Shaping a minibinder against ribosomal protein uL29

The target is large ribosomal subunit protein uL29, from an unclassified member of the Elusimicrobiota.

Target sequence: MADKKKTPTQEKSTMAAVELGTELRQALEKRAKLEFQHQVTPLKNPLELRFLRREIARLKTHIRMKEAAK

Starting minibinder sequence: DLEVSPEMSSAEQVATMSLRLVRDARRNGMSFRRLDRILRYARAFQRFERDSPAARRMLRNALRRLERLVERVKAQ

In silico complex, binder last:
């Protein structure tokens, strides 16, 4: 019986490489927007940038793992 | 007044904030180094945005105004 895990954000190990690439691009785009906003006006929740940087690092790691597993 | 709203696309938000920056920087004497850094972040965003042609035009126009401000401040 296949073990079905949680939401897509918590199932990154099962995502196709194309989907991971798309998600990484979206996260990088969001980071660029937030970094611009932070320079102009300090963010109300600066932890948002910290969480986003960590998410980007996780995405890059998963992409490297899929490339190595080929 | 140039206000950012949740209904705006990402490019429209950055464009609106950039135009507010141009207005406010002239009033408040913002330094070249800070203006230049902000311009670099806004240009970096441009590489990722996927918004409509109209939103892209707004962003391009806002960046052009910011570039002119940076050059004016640098020339002082």
């Amino acid at each position: 019986m296949a073990d079905k895990k949680k939401t897509p954000t918590q199932e990154k190990s099962t995502m196709a490489a194309v989907e991971l690439g798309t998600e990484l691009r979206q996260a990088l785009e969001k980071r660029a927007k937030l970094e611009f906003q932070h320079q102009v006006t300090p963010l109300k929740n600066p932890l948002e940038l910290r969480f986003l940087r960590r998410e980007i690092a996780r995405l890059k790691t998963h992409i490297r793992m899929k490339e190595a597993a080929k | 007044d140039l206000e950012v709203s949740p209904e705006m696309s990402s490019a429209e938000q950055v464009a609106t904030m950039s135009l507010r920056l141009v207005r406010d920087a002239r009033r408040n004497g913002m330094s070249f180094r800070r203006l230049d850094r902000i311009l670099r972040y806004a240009r970096a965003f441009q590489r990722f945005e996927r918004d409509s042609p109209a939103a892209r035009r707004m962003l391009r126009n806002a960046l052009r105004r910011l570039e002119r401000l940076v050059e004016r401040v640098k020339a002082q």

Every structure and binding effect described here is a computed prediction, not a measurement.

Does A42G undermine what the starting design already does well? No, it builds on it, with a large predicted gain. A42, on the binder's second helix, rests against target F36, whereas glycine only grazes that ring. Binder R37 also comes into contact with target Q39. Glycine usually destabilizes a helix, but removing the methyl group may give F36 room to settle. This variant becomes the template, the best design so far and the base for the next round.

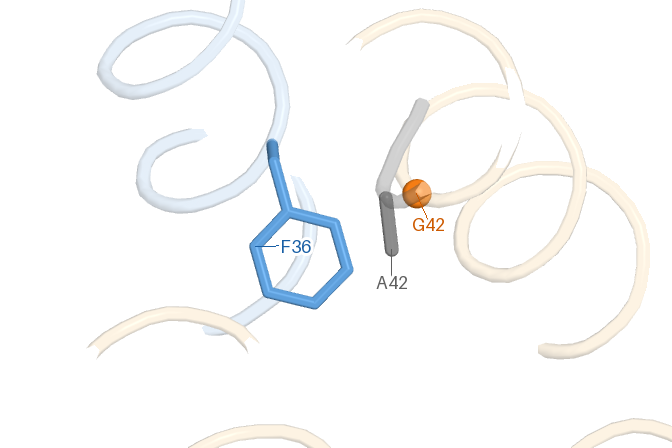
A42G beside target F36, with the old side chain in gray, the new residue in orange and the target in blue. The close-ups each come from a single predicted structure, whose polar contacts are dashed; a bond that most other predictions lack is treated as absent in the text.

Following S18W, how does the binder compare with the template? It is predicted to bind far worse. S18, on the binder's first helix, only brushes target F36, and with tryptophan there the binder cannot be placed reliably on the target. The large ring probably has too little room beside F36. The template keeps its serine.

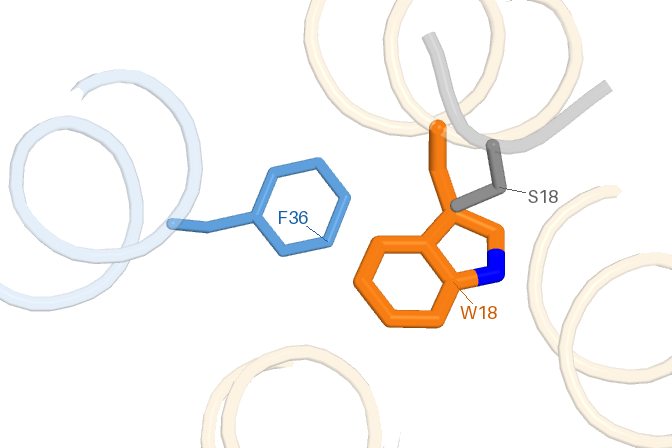
S18W near target F36, with the variant laid onto the template's pose.

In what direction, if any, does L21V move binding? Upward, according to the prediction. L21, farther along the binder's first helix, has no consistent contact with the target, but valine nestles against target V40. The shorter, branched side chain seems to suit this hydrophobic neighbor better, suggesting that fit matters more than reach. L21V joins A42G in the template.

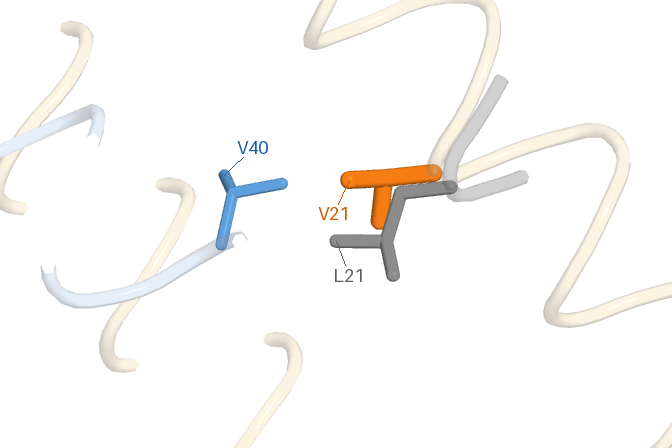
L21V next to target V40.

Does R50L make this a better or a worse binder? Neither, as predicted binding stays comparable. R50 sits in the loop after the binder's second helix, its positive charge near that of target R25. Leucine removes this pairing, lies against target R25, Q26 and E29, and hydrogen bonds to E29 through its backbone. Binder V14 also meets target K33. These contacts look favorable and do not explain the lack of gain. R50 stays.

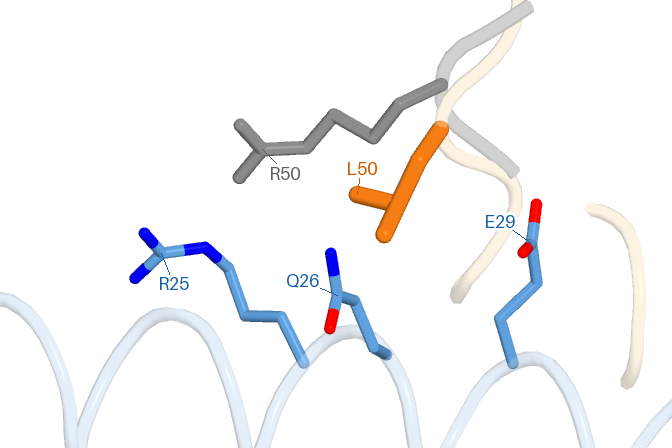
R50L among target R25, Q26 and E29.

What's F45E likely to do to binding? Likely diminish it, and the predicted loss is large. F45, on the binder's second helix, spreads its ring over target E29, A32 and K33. Glutamate trades that packing for a hydrogen bond to the backbone of K33. Although binder D51 no longer sits near the like charge of target E29, losing a broad nonpolar surface appears to matter much more. The substitution is dropped.

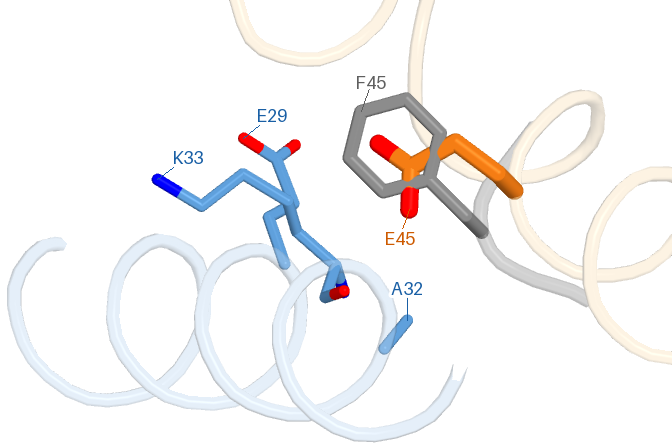
F45E facing target E29, A32 and K33.

Does Q13D/R50D undermine what the template does well? Yes, predicted binding falls sharply. On the binder's first helix, Q13 hydrogen bonds to target K33, while aspartate lies against that lysine and forms a salt bridge. In the loop, D50 ends the like-charge pairing with target R25 but makes only faint contact with the acidic target E29. A new salt bridge is evidently no guarantee of improvement, and the loss cannot be assigned to either substitution alone. Neither is kept.

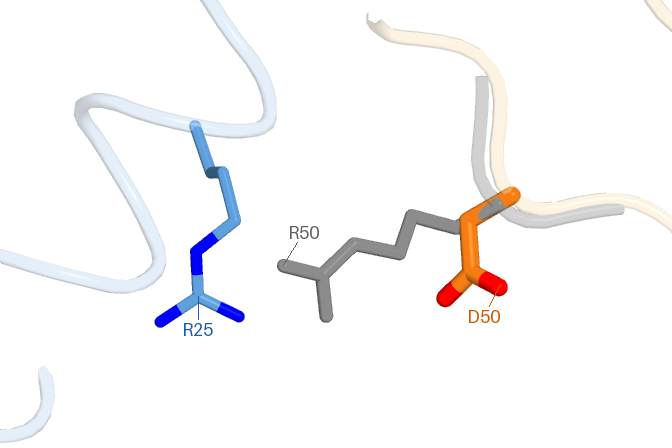
The R50D substitution near target R25.

With E49K/R50E in place, how does the binder measure up to the template? Its modelled binding is far worse. Both loop charges are reversed, and the binder shifts on the target. Position 49 loses its light touch on target E29, while position 50 exchanges a like-charge neighbor, target R25, for another, target E29. Binder D51 is no longer close to E29. The new repulsion may contribute, but the paired substitutions and altered pose obscure the cause. The template is unchanged.

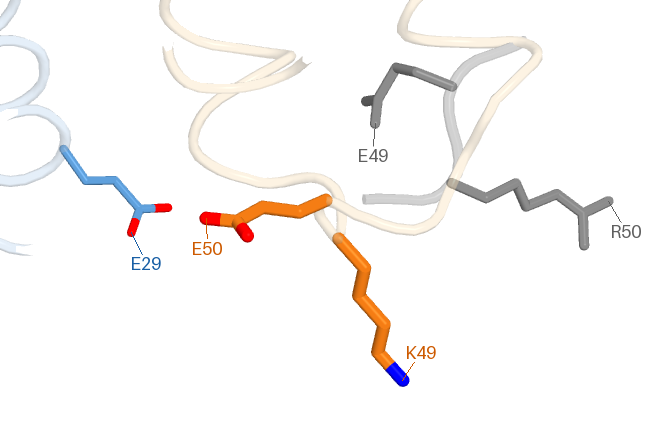
E49K/R50E around target E29, with the earlier binder laid onto the new pose.

Which way, if at all, does Y41V/R50E move binding? Steeply downward in the prediction. Y41, on the binder's second helix, covers target E35, F36 and Q39, and the smaller valine no longer reaches Q39. Binder E50 now forms a salt bridge with target R25, and binder D51 is clear of target E29. Lost aromatic packing may outweigh the better charge pairing, though this round does not separate the two substitutions. Both are set aside.

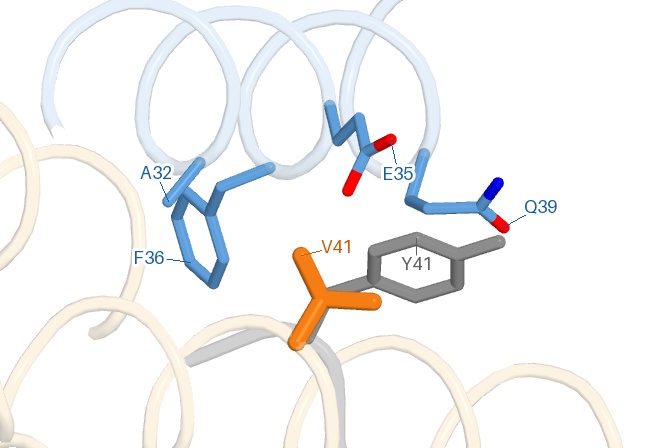
Y41V alongside target A32, E35, F36 and Q39.

Does F48I/E49V turn the template into a better or a worse binder? A better one, by prediction. At the end of the binder's second helix, isoleucine preserves the contacts of F48 with target L28, E29 and A32. Next door, E49 hardly touches target E29, whereas valine settles against it. The backbone of binder R50 gains a hydrogen bond to E29, and binder D51 no longer lies near that acid. Less negative charge around E29 plausibly lets the loop sit closer, but the credit belongs to the pair. Both enter the template.

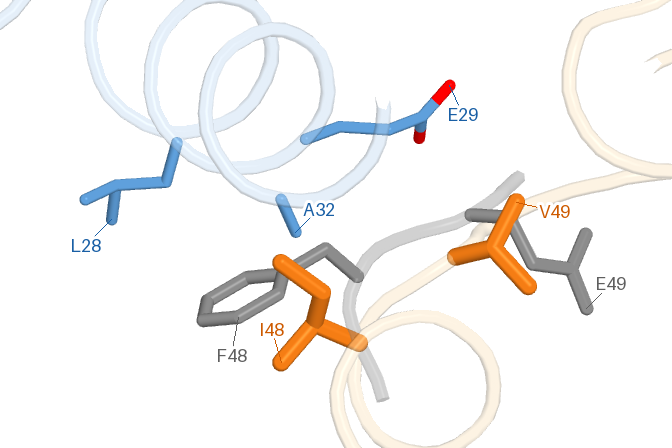
F48I/E49V against target L28, E29 and A32.

What is Y41W expected to do to binding? Diminish it. Tryptophan retains the tyrosine's contacts with target E35 and F36, but takes up A32 in place of Q39. Binder I48, in turn, loses touch with target A32. New hydrogen bonds, from binder S10 to target K33 and from binder R34 to the backbone of target Q39, do not make up the difference. The larger ring may disturb packing that tyrosine fits well. Y41 remains.

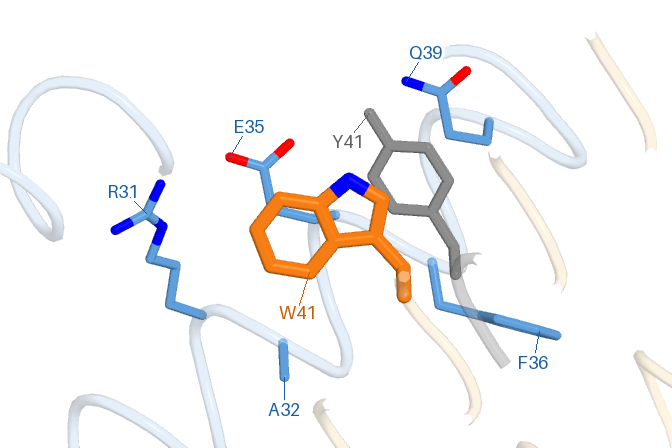
Y41W with target R31, A32, E35, F36 and Q39.

Does I48L/R56K erode the template's strengths? No, predicted binding keeps pace. Where binder I48 presses against target L28, E29 and A32, leucine only skims those residues and R25. Position 56, on the binder's third helix, has no lasting target contact in either form. Binder S10 gains packing and a hydrogen bond with target K33, while binder R37 loses its hydrogen bond to target Q39. The gains and losses may cancel, and the template stands.

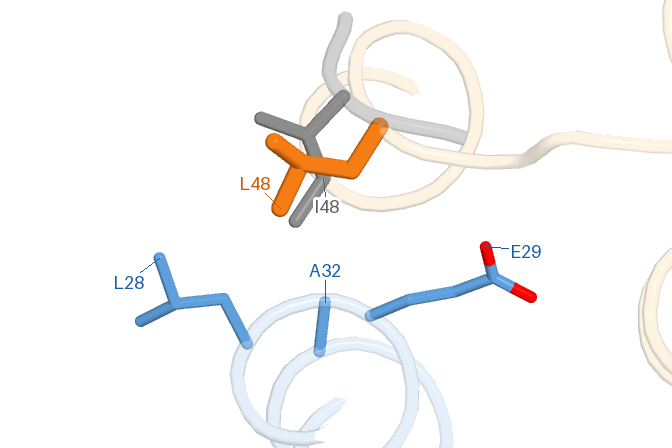
I48L beside target L28, E29 and A32.

After R37K, how does the binder compare with the template? It is predicted to bind comparably. R37, on the binder's second helix, both leans on target Q39 and hydrogen bonds to it. Lysine keeps the packing and the positive charge without the bond, which suggests that this bond contributes little. The template retains arginine.

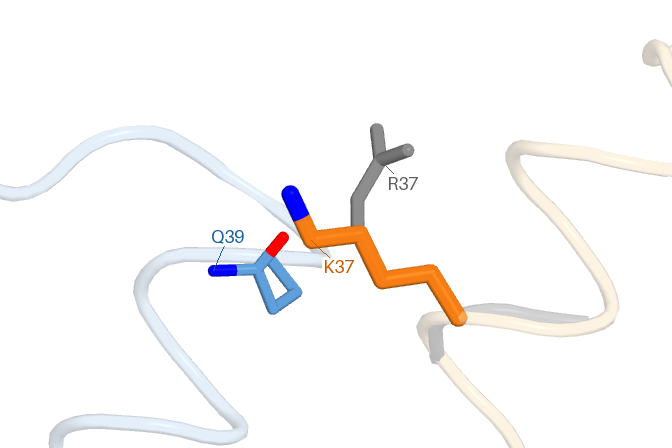
R37K next to target Q39.

In which direction, if either, does Y41W/F45M take binding? Downward, by a wide predicted margin. Tryptophan again swaps target Q39 for A32, while methionine keeps the contacts of F45 with target A32 and K33 and adds E29. Binder I48 loses target A32, and the loop gives up both the packing of V49 and the backbone bond of R50 with target E29. Binder S10 bonds to E29 instead, and binder R34 to the backbone of target Q39. The loosened loop may explain why the pair fares worse than Y41W alone. Neither substitution is carried forward.

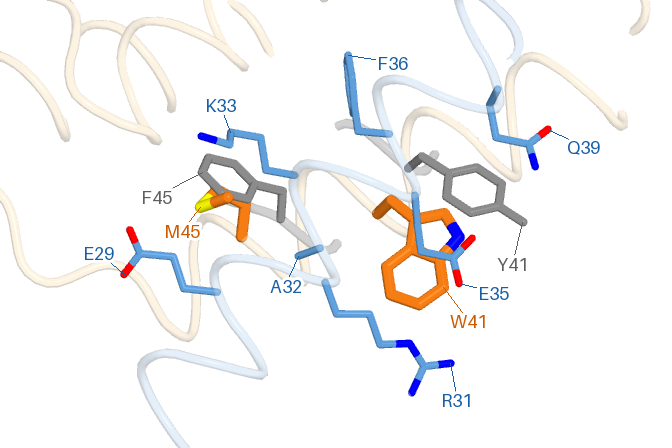
Y41W/F45M across target E29, A32, K33, E35, F36 and Q39.

Is the binder better or worse with S18A? Neither, since computed binding is about the same. Alanine, like serine, makes only glancing contact with target F36. Taken with S18W, this suggests that binder position 18 can do without its hydroxyl but has little space for bulk. S18 stays in the template.

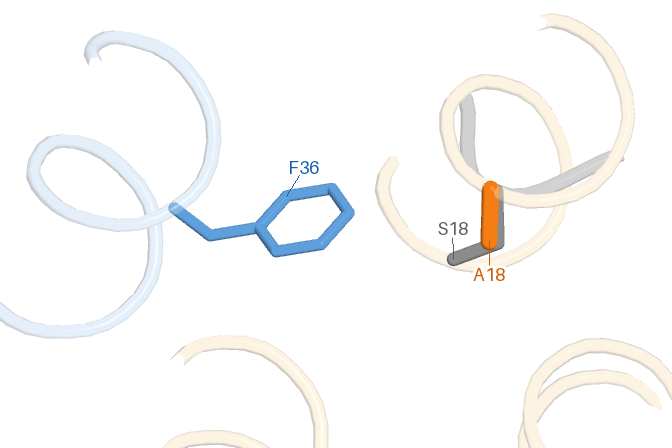
S18A near target F36.

What is the likely effect of I38R/F45E on binding? A large predicted loss. On the binder's second helix, I38 fits against target F36, Q39 and V40, and F45 against target A32 and K33. With both replaced by charged residues, no dependable bound arrangement emerges. Burying charges is costly, but F45E is damaging even alone, so the share due to I38R is unknown. The pair is discarded.

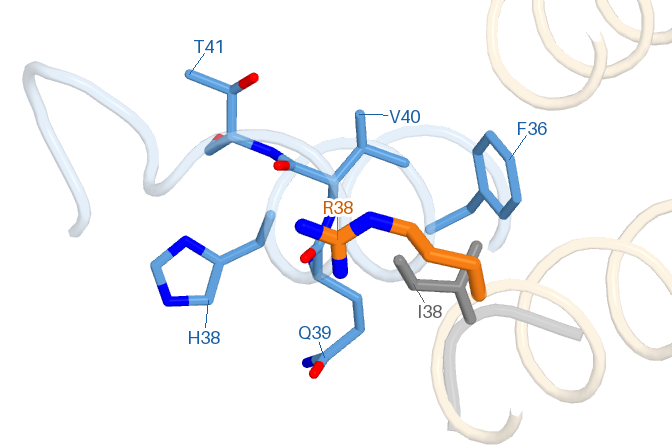
I38R near target F36, H38, Q39, V40 and T41, with the variant laid onto the template's pose.

Does V14W undercut what the template already achieves? Yes, it is predicted to bind far worse. V14, on the binder's first helix, sits directly against target F36, and the tryptophan variant has no trustworthy pose from which to read contacts. As at position 18, crowding around F36 is a reasonable inference. Valine is retained.

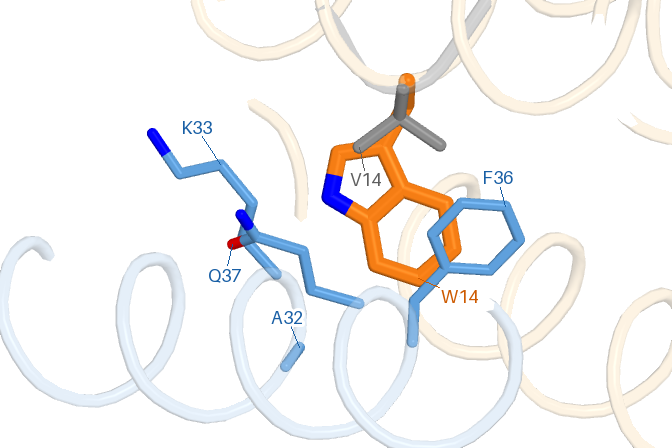
V14W near target A32, K33, F36 and Q37, with the variant overlaid on the template's pose.

Following F32Y/I48V, how does binding compare with the template's? It is modelled as comparable. Position 32, on the binder's second helix, makes no consistent target contact with either ring. At position 48, valine holds on to target E29 but lets go of L28 and A32, while binder S10 comes against target K33. As in the round with leucine, position 48 appears tolerant of different aliphatic side chains. The template does not change.

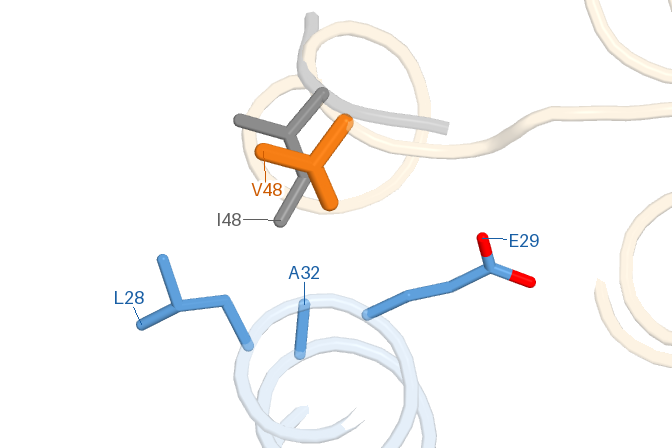
I48V facing target L28, E29 and A32.

Where, if anywhere, does R37M/F45M move binding? Downward, the prediction says. Binder M37 still touches target Q39 but lacks the arginine's hydrogen bond, and binder M45 still covers target A32 and K33. In the loop, V49 and the R50 backbone lose their hold on target E29. That loss appears in both rounds containing F45M, hinting that the phenylalanine helps position the loop, though F45M is never tested alone. Neither substitution is adopted.

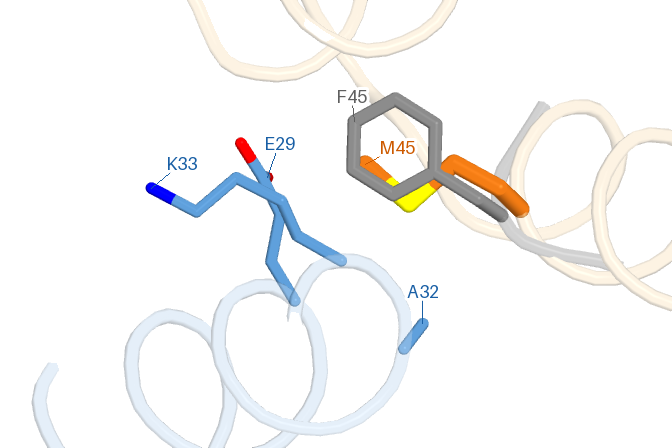
F45M beside target E29, A32 and K33.

The best design overall carries L21V/A42G/F48I/E49V. It is predicted to bind far better than the starting design, and its interface is modelled with confidence.

Final sequence: DLEVSPEMSSAEQVATMSLRVVRDARRNGMSFRRLDRILRYGRAFQRIVRDSPAARRMLRNALRRLERLVERVKAQ

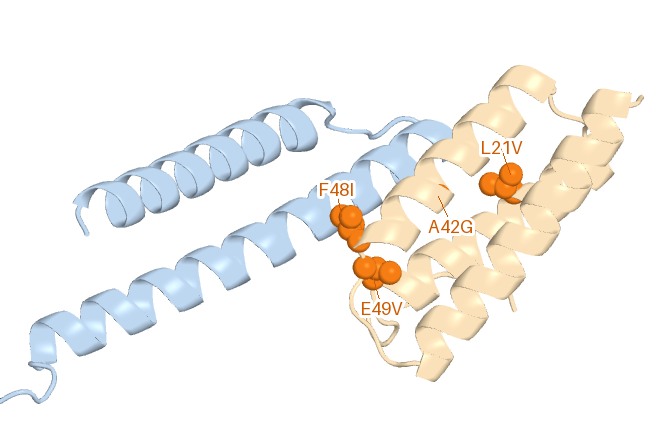
The final complex, with the target in pale blue, the binder in pale orange and the side chains that differ from the start as orange spheres.

The predictions favor a binder that lays closely fitted, mostly nonpolar side chains along the target helix from L28 to V40. Target F36 is the center, surrounded by binder V14, M17, I38 and Y41. Space there appears tight: glycine is preferred to alanine at binder position 42, serine or alanine suits 18, and tryptophan at 14 or 18 is strongly disfavored. Valine at binder position 21 extends the packing to target V40.

The favored aromatic residues on the binder are Y41, which reaches target Q39, and F45, which covers target A32 and K33. Every variant replacing either is predicted to bind worse. Beyond them, the predictions favor an aliphatic residue at 48 together with valine at 49, with the loop backbone bonded to target E29. Polar contacts line the edges, from binder Q13 to target K33, binder R34 to the backbone of target V40, and binder R37 to target Q39, where lysine serves about as well.

The changes to avoid, by these predictions, are extra bulk beside target F36 and a negative charge in place of binder F45. An acid at binder position 50 is also suspect, although it only appears alongside other substitutions. Across these rounds, an added hydrogen bond or salt bridge is a poorer guide to predicted binding than a well-fitted nonpolar surface.